An antibody Fv against the ThiamineS protein of Dethiobacter alkaliphilus

A tyrosine stood out at this site, on a short helix of the target, the ThiamineS protein from Dethiobacter alkaliphilus. Its broad ring and polar tip lay within reach of both chains of our binder, an antibody Fv. The structures and binding changes that follow came from a computational model, and none was observed in an experiment.

The target sequence was: MKVIRVFLHNFLDTYSGQGPETELEILDGWQVRDVLAAIGIEPEIIGVVLVNKKLADKDTEIKANDRVDLYPLFGGG

The starting Fv was: VH: EVQLVESGGGLVQPGGSLRLSCAASGFTIDDYKMHWVRQAPGKGLEWVAVIIARIELTAYADSVKGRFTISADTSKNTAYLQMNSLRAEDTAVYYCARLELGISSADDYWGQGTLVTVSS VL: DIQMTQSPSSLSASVGDRVTITCRASQDISIKLAWYQQKPGKAPKLLIYSASSLQSGVPSRFSGSGSGTDFTLTISSLQPEDFATYYCQQHIGNRLTFGQGTKVEIK

Folding the sequences together gives this model.
Amino acid sequence: MKVIRVFLHNFLDTYSGQGPETELEILDGWQVRDVLAAIGIEPEIIGVVLVNKKLADKDTEIKANDRVDLYPLFGGG
Amino acid sequence: EVQLVESGGGLVQPGGSLRLSCAASGFTIDDYKMHWVRQAPGKGLEWVAVIIARIELTAYADSVKGRFTISADTSKNTAYLQMNSLRAEDTAVYYCARLELGISSADDYWGQGTLVTVSS
Amino acid sequence: DIQMTQSPSSLSASVGDRVTITCRASQDISIKLAWYQQKPGKAPKLLIYSASSLQSGVPSRFSGSGSGTDFTLTISSLQPEDFATYYCQQHIGNRLTFGQGTKVEIK
């Protein structure tokens, strides 16, 4: 079983219906955008992605035991 | 253009099984959330299930969990609803829908529905 | 699952009336609420998404408000084509729940 930790910053926990930290089961080859789909967050509202505390993007591949931090995009409509 | 066409509805006895199909055109179902929503005669809308085929994510309403299975065949661009252990209360028009409900834009696409009647 | 409770279940109104329909969620759903219109024999049609955003092609007499657990659909001046059944629907995460519906009838 491949699991990651996802941290949802600012309003993202309420917006997704998740707590501020959650564990997520993943499949081989998932990217950050797949994590977003699984938790029900549109990629367009995410401004900053960290994988293992390093700057990443939505196409970054996720592996078991990774830490993913997500911050919203501020501004815009 | 986006189209959804449901098929497979009909009359079935309680305890029986039926498989519904939702043939999609104008988009690739792998890229979108696909839902089944049903409506019993004279009643309100009830969400049944969702699939996100690309990530193998499914979810079900409590009323159908364990009895219904949503699936997709991306090579046929078709979603399915396998309904087992059918009960009279499953009688409804079943809609297939692609629902995109975002913060800055949204779209809804619905089929015309297929009637399932569960009666002895 | 998140339960959605609409009020009233039905109402009678005249053309030109202001109509207000409410929807309450069993837990905080942020702004993740949509409103649909449905006429007999037809699939539902999206009116409002994200609590207050008007869908393209929907008349401006329709408006939505609220966040958290309490939401409102308002029709500012009811027209003959607005006699229909209205549903709220939460869309938090990947699961959906509809309210039981509100039938708007001609007085």

Numbering runs sequentially along each chain and follows no antibody scheme. Binder residues carry the label VH or VL, and unlabelled residues belong to the target. A script chose the substitutions, and each mutant was compared with the best design up to that point, the parent.

The tyrosine was Y15. At the start, VL S30 in CDR-L1 lay against it and T14, while VL K32, VL I92 and VH I103 also touched it. VH I103 reached I45 as well, and its backbone hydrogen-bonded to E42. Across the site, CDR-H2 covered W30 and the helix bearing D34, A37 and A38. There VH R54 formed a salt bridge with D34, and VH E56 rested against L27. From CDR-L3, VL N94 hydrogen-bonded to the backbone of A37 and A38.

We began in CDR-H2 with VH I55L, which was predicted to be neutral. The isoleucine had lain against W30, D34, A37 and A38, and leucine met the same residues. The two side chains share their size and hydrophobic character, so this surface apparently accepted either branching pattern. The starting design remained the parent.

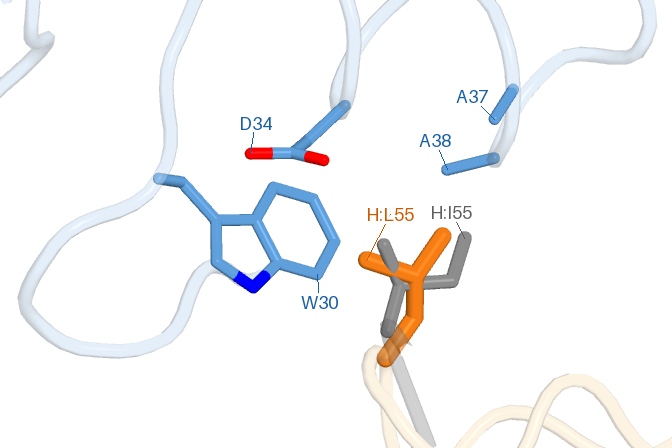
VH I55L is shown with target W30, D34, A37 and A38, with the old side chain gray, the new one orange and the target's residues blue, as in every close-up. The close-ups each come from a single predicted structure, whose polar contacts are dashed; a bond that most other predictions lack is treated as absent in the text.

VL D28W, in CDR-L1, gave a poorer predicted binder. The aspartate had only grazed T14, whereas the tryptophan lay against both T14 and Y15. Added contact was therefore no guarantee of a gain, and the contacts did not explain the decline. The substitution was dropped.

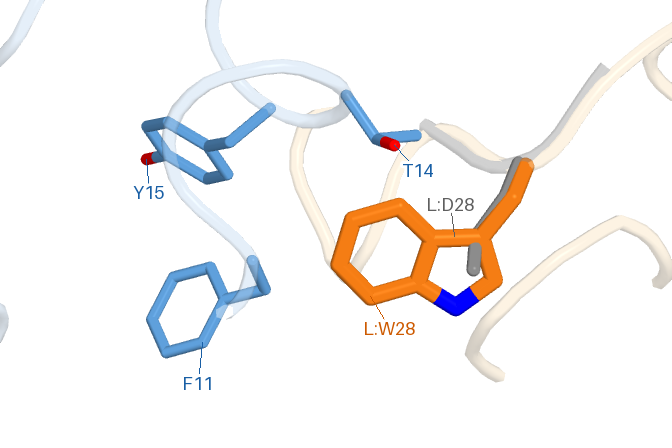
VL D28W is shown near target F11, T14 and Y15, with the old binder laid onto the new pose.

With VH I55M, predicted affinity fell sharply. The model could no longer place the Fv reliably, so there were no new contacts to read. Methionine is hydrophobic too, but it is unbranched and flexible, and it may have fitted the surface between W30 and the helix less well than isoleucine or leucine. We kept the parent.

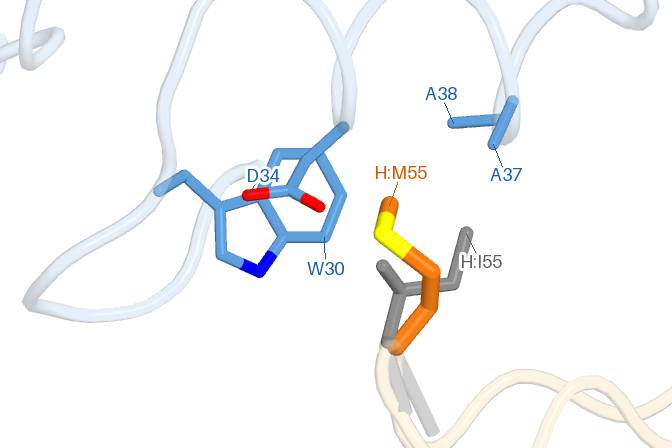
VH I55M is shown with target W30, D34, A37 and A38, with the mutant laid onto the parent's pose.

VL I92N, in CDR-L3, was predicted to be strongly deleterious. The isoleucine had covered Y15, S16 and G17, while the mutant had no dependable binding mode. An amide needs hydrogen-bond partners when buried and offers little nonpolar surface, so it was probably a poor replacement beside the tyrosine ring. It was discarded.

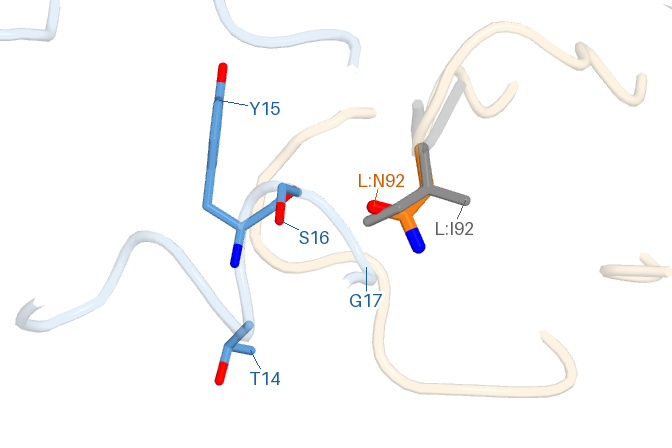
VL I92N is shown with target T14, Y15, S16 and G17.

When VH R54Y was combined with VH I103T, the modelled interface deteriorated severely, and the Fv's position became uncertain. Tyrosine lacked the charge that had paired with D34, and threonine in CDR-H3 offered less hydrophobic surface to Y15 and I45. Either loss could have mattered, and the pair could not tell us which. Neither was kept.

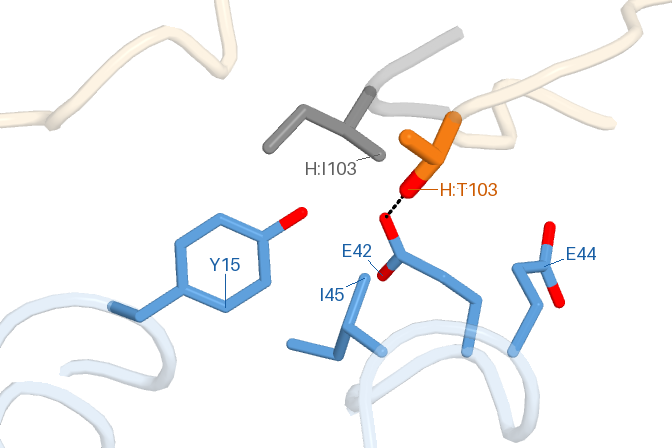
VH I103T is shown with target Y15, E42, E44 and I45.

VL G93H made a much poorer predicted binder. This CDR-L3 glycine had only brushed S16, I39 and G40, yet replacing it left no trustworthy model of the complex. There may have been no room for a ring, or the loop may have needed a backbone conformation that glycine adopts easily. The glycine stayed.

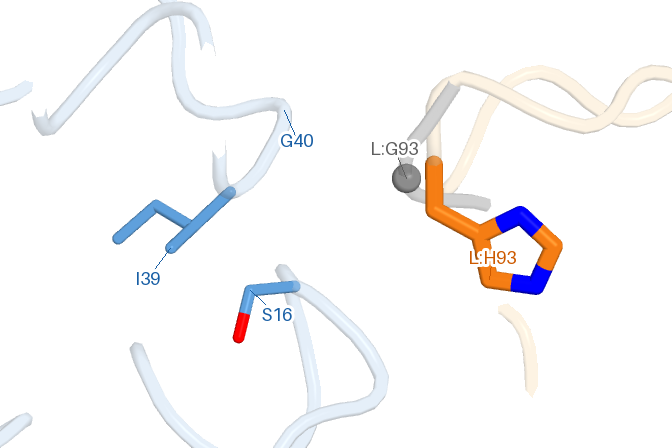
VL G93H is shown with target S16, I39 and G40.

Predicted affinity fell with VH R54Q. The arginine's salt bridge to D34 disappeared, and the glutamine found no lasting contact with the target. Glutamine is polar but shorter and uncharged, which suggested that D34 was better served by a long, positive side chain. The parent was unchanged.

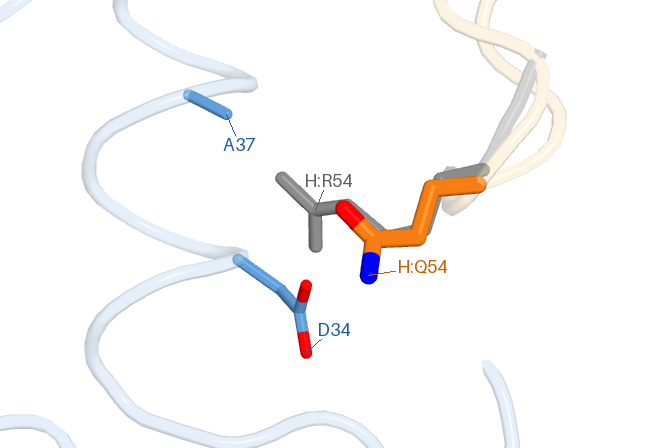
VH R54Q is shown with target D34 and A37.

VH I55V was predicted to be highly deleterious, and no reliable complex emerged. Valine keeps isoleucine's branch but is a carbon shorter, so it may have failed to span W30 and the neighbouring helix. Taken with leucine and methionine, it suggested that this position needed both length and branching. Valine was set aside.

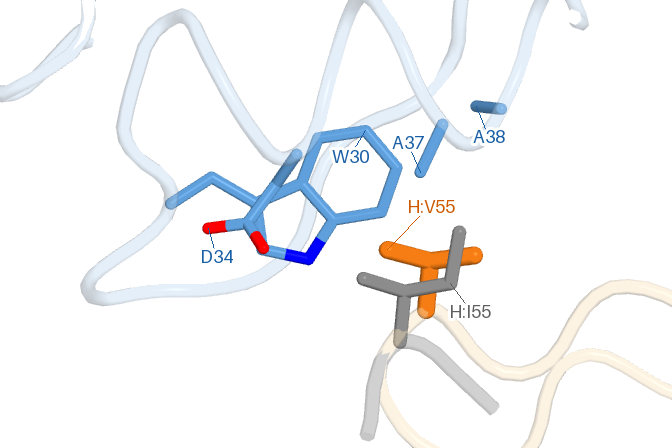
VH I55V is shown with target W30, D34, A37 and A38.

Pairing VL K32F with VL G93T made the modelled interface deteriorate badly. The lysine had rested against Y15, but whether phenylalanine could stack there was unknown, since the mutant could not be placed with confidence. Threonine also added bulk where histidine had already fared poorly, so the phenylalanine could not be judged separately. Both were dropped.

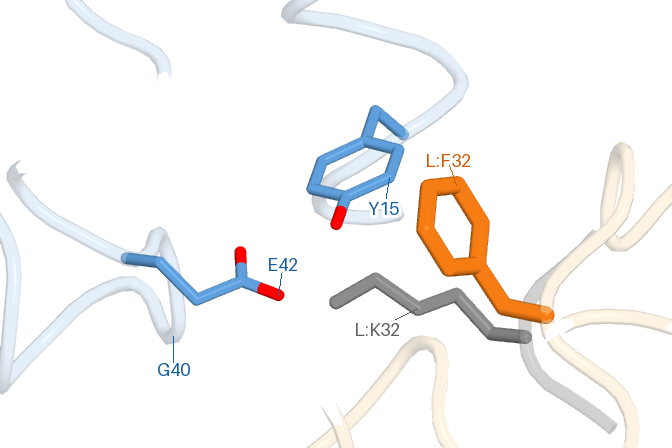
VL K32F is shown with target Y15, G40 and E42, with the mutant laid onto the parent's pose.

The mutant carrying VH L57E and VL G93K was a far poorer predicted binder, without a settled binding mode. The CDR-H2 leucine had touched A38, a small nonpolar residue with nothing to offer a carboxylate. The lysine put a long, charged side chain in place of the glycine near S16, I39 and G40. Both were plausible liabilities, and neither went forward.

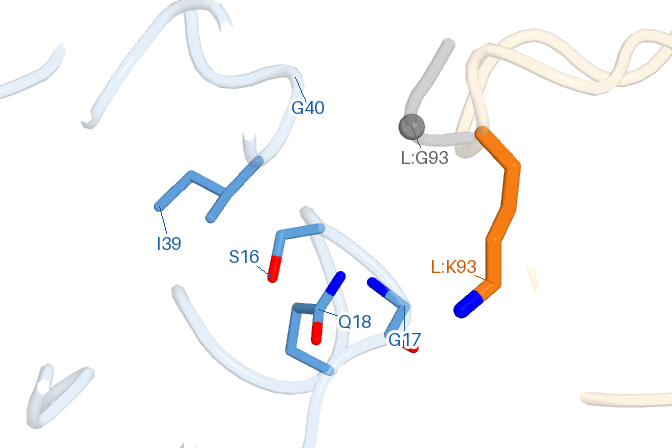
VL G93K is shown with target S16, G17, Q18, I39 and G40, with the mutant laid onto the parent's pose.

For VH R54G together with VH G102Q, predicted affinity dropped steeply, and the pose was again unreliable. The first substitution removed the partner of D34. The second added a side chain to a CDR-H3 glycine that had only skimmed E42. Losing the salt bridge probably contributed, though crowding or strain in the loop was also possible. The starting design was still the parent.

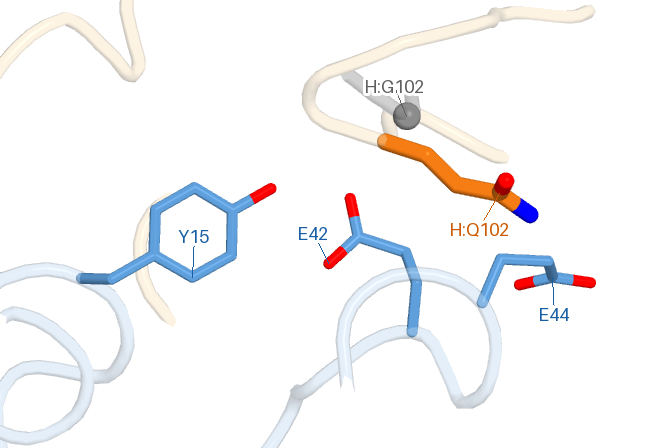
VH G102Q is shown with target Y15, E42 and E44, with the mutant laid onto the parent's pose.

VL S30A was predicted to be beneficial. Serine had touched T14 and Y15, whereas alanine touched only Y15, and VL I92 lost its contact with S16. The contacts alone therefore did not account for the gain. The serine had made no hydrogen bond to the target, so removing an unpartnered hydroxyl beside the ring may have helped. This mutant became the parent.

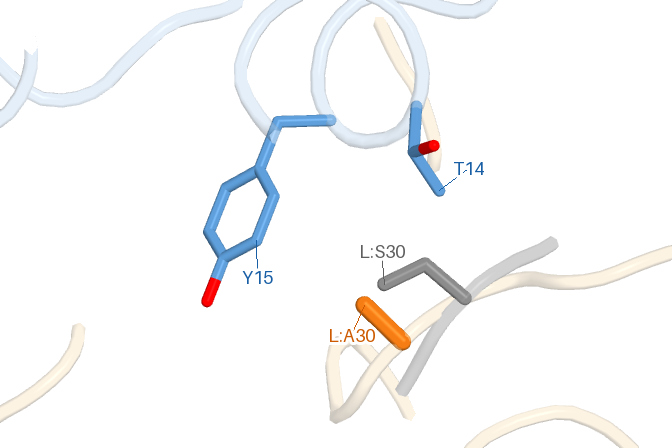
VL S30A is shown with target T14 and Y15.

On that parent, VH R54Q with VH L57D was predicted to be severely deleterious, and the model found no convincing placement. The glutamine again removed the charge facing D34, while aspartate replaced the hydrophobic contact to A38 with an acid. Glutamine alone had cost less on the earlier parent, hinting that the aspartate added to the damage. The pair was discarded.

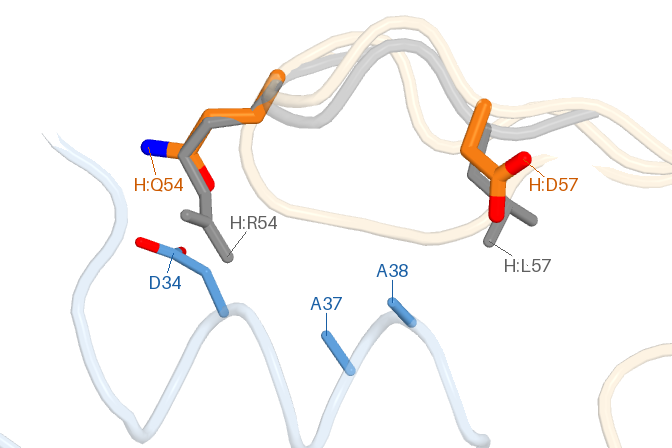
VH R54Q and VH L57D are shown with target D34, A37 and A38, with the mutant laid onto the parent's pose.

The modelled interface improved when VH I55L was joined by VH L57V. The leucine at VH 55 held W30 and D34 but gave up A37 and A38, and the valine preserved the contact with A38. Perhaps the smaller hydrophobic neighbour let CDR-H2 settle more comfortably against the helix. VH I55L had been neutral on the starting design, but valine was never tried alone, so the gain belonged to the pair. Both entered the new parent.

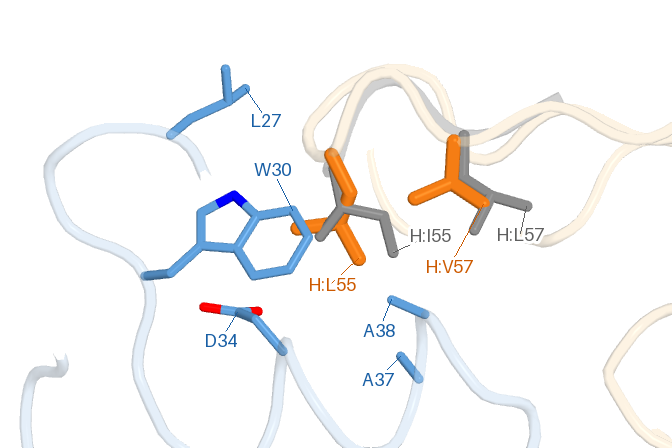
VH I55L and VH L57V are shown with target L27, W30, D34, A37 and A38.

Predicted affinity rose with VL A30H and VL R95I. Where alanine had touched only Y15, histidine lay against F11 and Y15 and hydrogen-bonded to T14 and to the backbone of Y15. Its ring suited the aromatic neighbours, and its polar atoms found the partners that serine had lacked. VL 95, in CDR-L3, had no persistent target contact as either arginine or isoleucine. Histidine was thus the likelier source of the gain, although an indirect effect of the isoleucine could not be excluded. Both were carried forward.

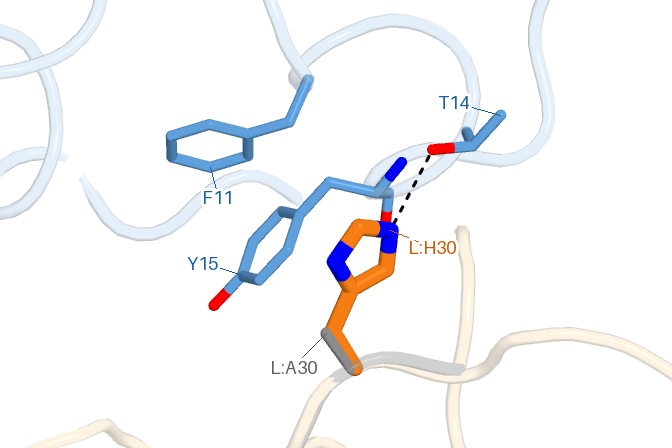
VL A30H is shown with target F11, T14 and Y15.

VL I92L with VL G93S yielded a much poorer predicted binder, whose position on the target was uncertain. The isoleucine had lain against Y15 and S16, and the glycine had lightly touched those residues, I39 and G40. Both substitutions were modest, but every mutant lacking this glycine had fared badly, which cast suspicion on the serine without clearing the leucine. The parent stood.

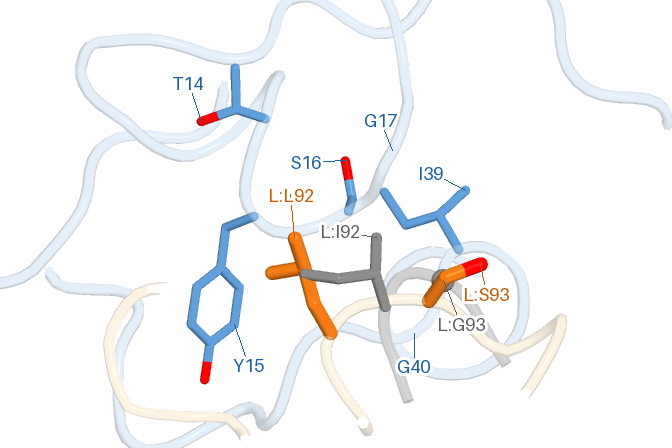
VL I92L and VL G93S are shown with target T14, Y15, S16, G17, I39 and G40, with the mutant laid onto the parent's pose.

The best design overall therefore differed from the start by VH I55L, VH L57V, VL S30H and VL R95I. It was a far better predicted binder, and its interface was modelled with confidence.

Its sequence was: VH: EVQLVESGGGLVQPGGSLRLSCAASGFTIDDYKMHWVRQAPGKGLEWVAVIIARLEVTAYADSVKGRFTISADTSKNTAYLQMNSLRAEDTAVYYCARLELGISSADDYWGQGTLVTVSS VL: DIQMTQSPSSLSASVGDRVTITCRASQDIHIKLAWYQQKPGKAPKLLIYSASSLQSGVPSRFSGSGSGTDFTLTISSLQPEDFATYYCQQHIGNILTFGQGTKVEIK

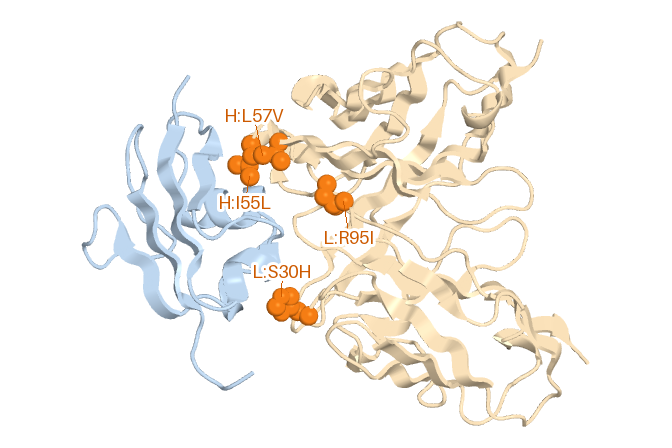
The whole final complex is shown with the target pale blue, the binder pale orange and the side chains that differ from the start as orange spheres.

So what did this target want? Around Y15, the predictions favored isoleucine at VL 92 and, at VL 30, a histidine able to combine aromatic contact with hydrogen bonds. Facing D34, they favored the positive charge of VH R54. Against W30 and the adjoining helix, they favored branched hydrophobic side chains: leucine or isoleucine at VH 55, and valine at VH 57 alongside the leucine.

Other contacts in the final model were never tested singly. VL K32 lay against Y15, hydrogen-bonded to the backbone of G40 and formed a salt bridge with E42. VH I103 rested against E42, E44 and I45, VH E56 touched L27, and VL N94 held the backbone of A37 and A38.

The predictions argued against methionine or valine at VH 55, asparagine at VL 92, tryptophan at VL 28 and loss of the charge at VH 54. Acids at VH 57 also looked unfavorable, though they appeared only in pairs. Finally, the predictions favored keeping glycine at VL 93, a position that hardly touched the target but where no replacement appeared in anything other than a much poorer predicted binder.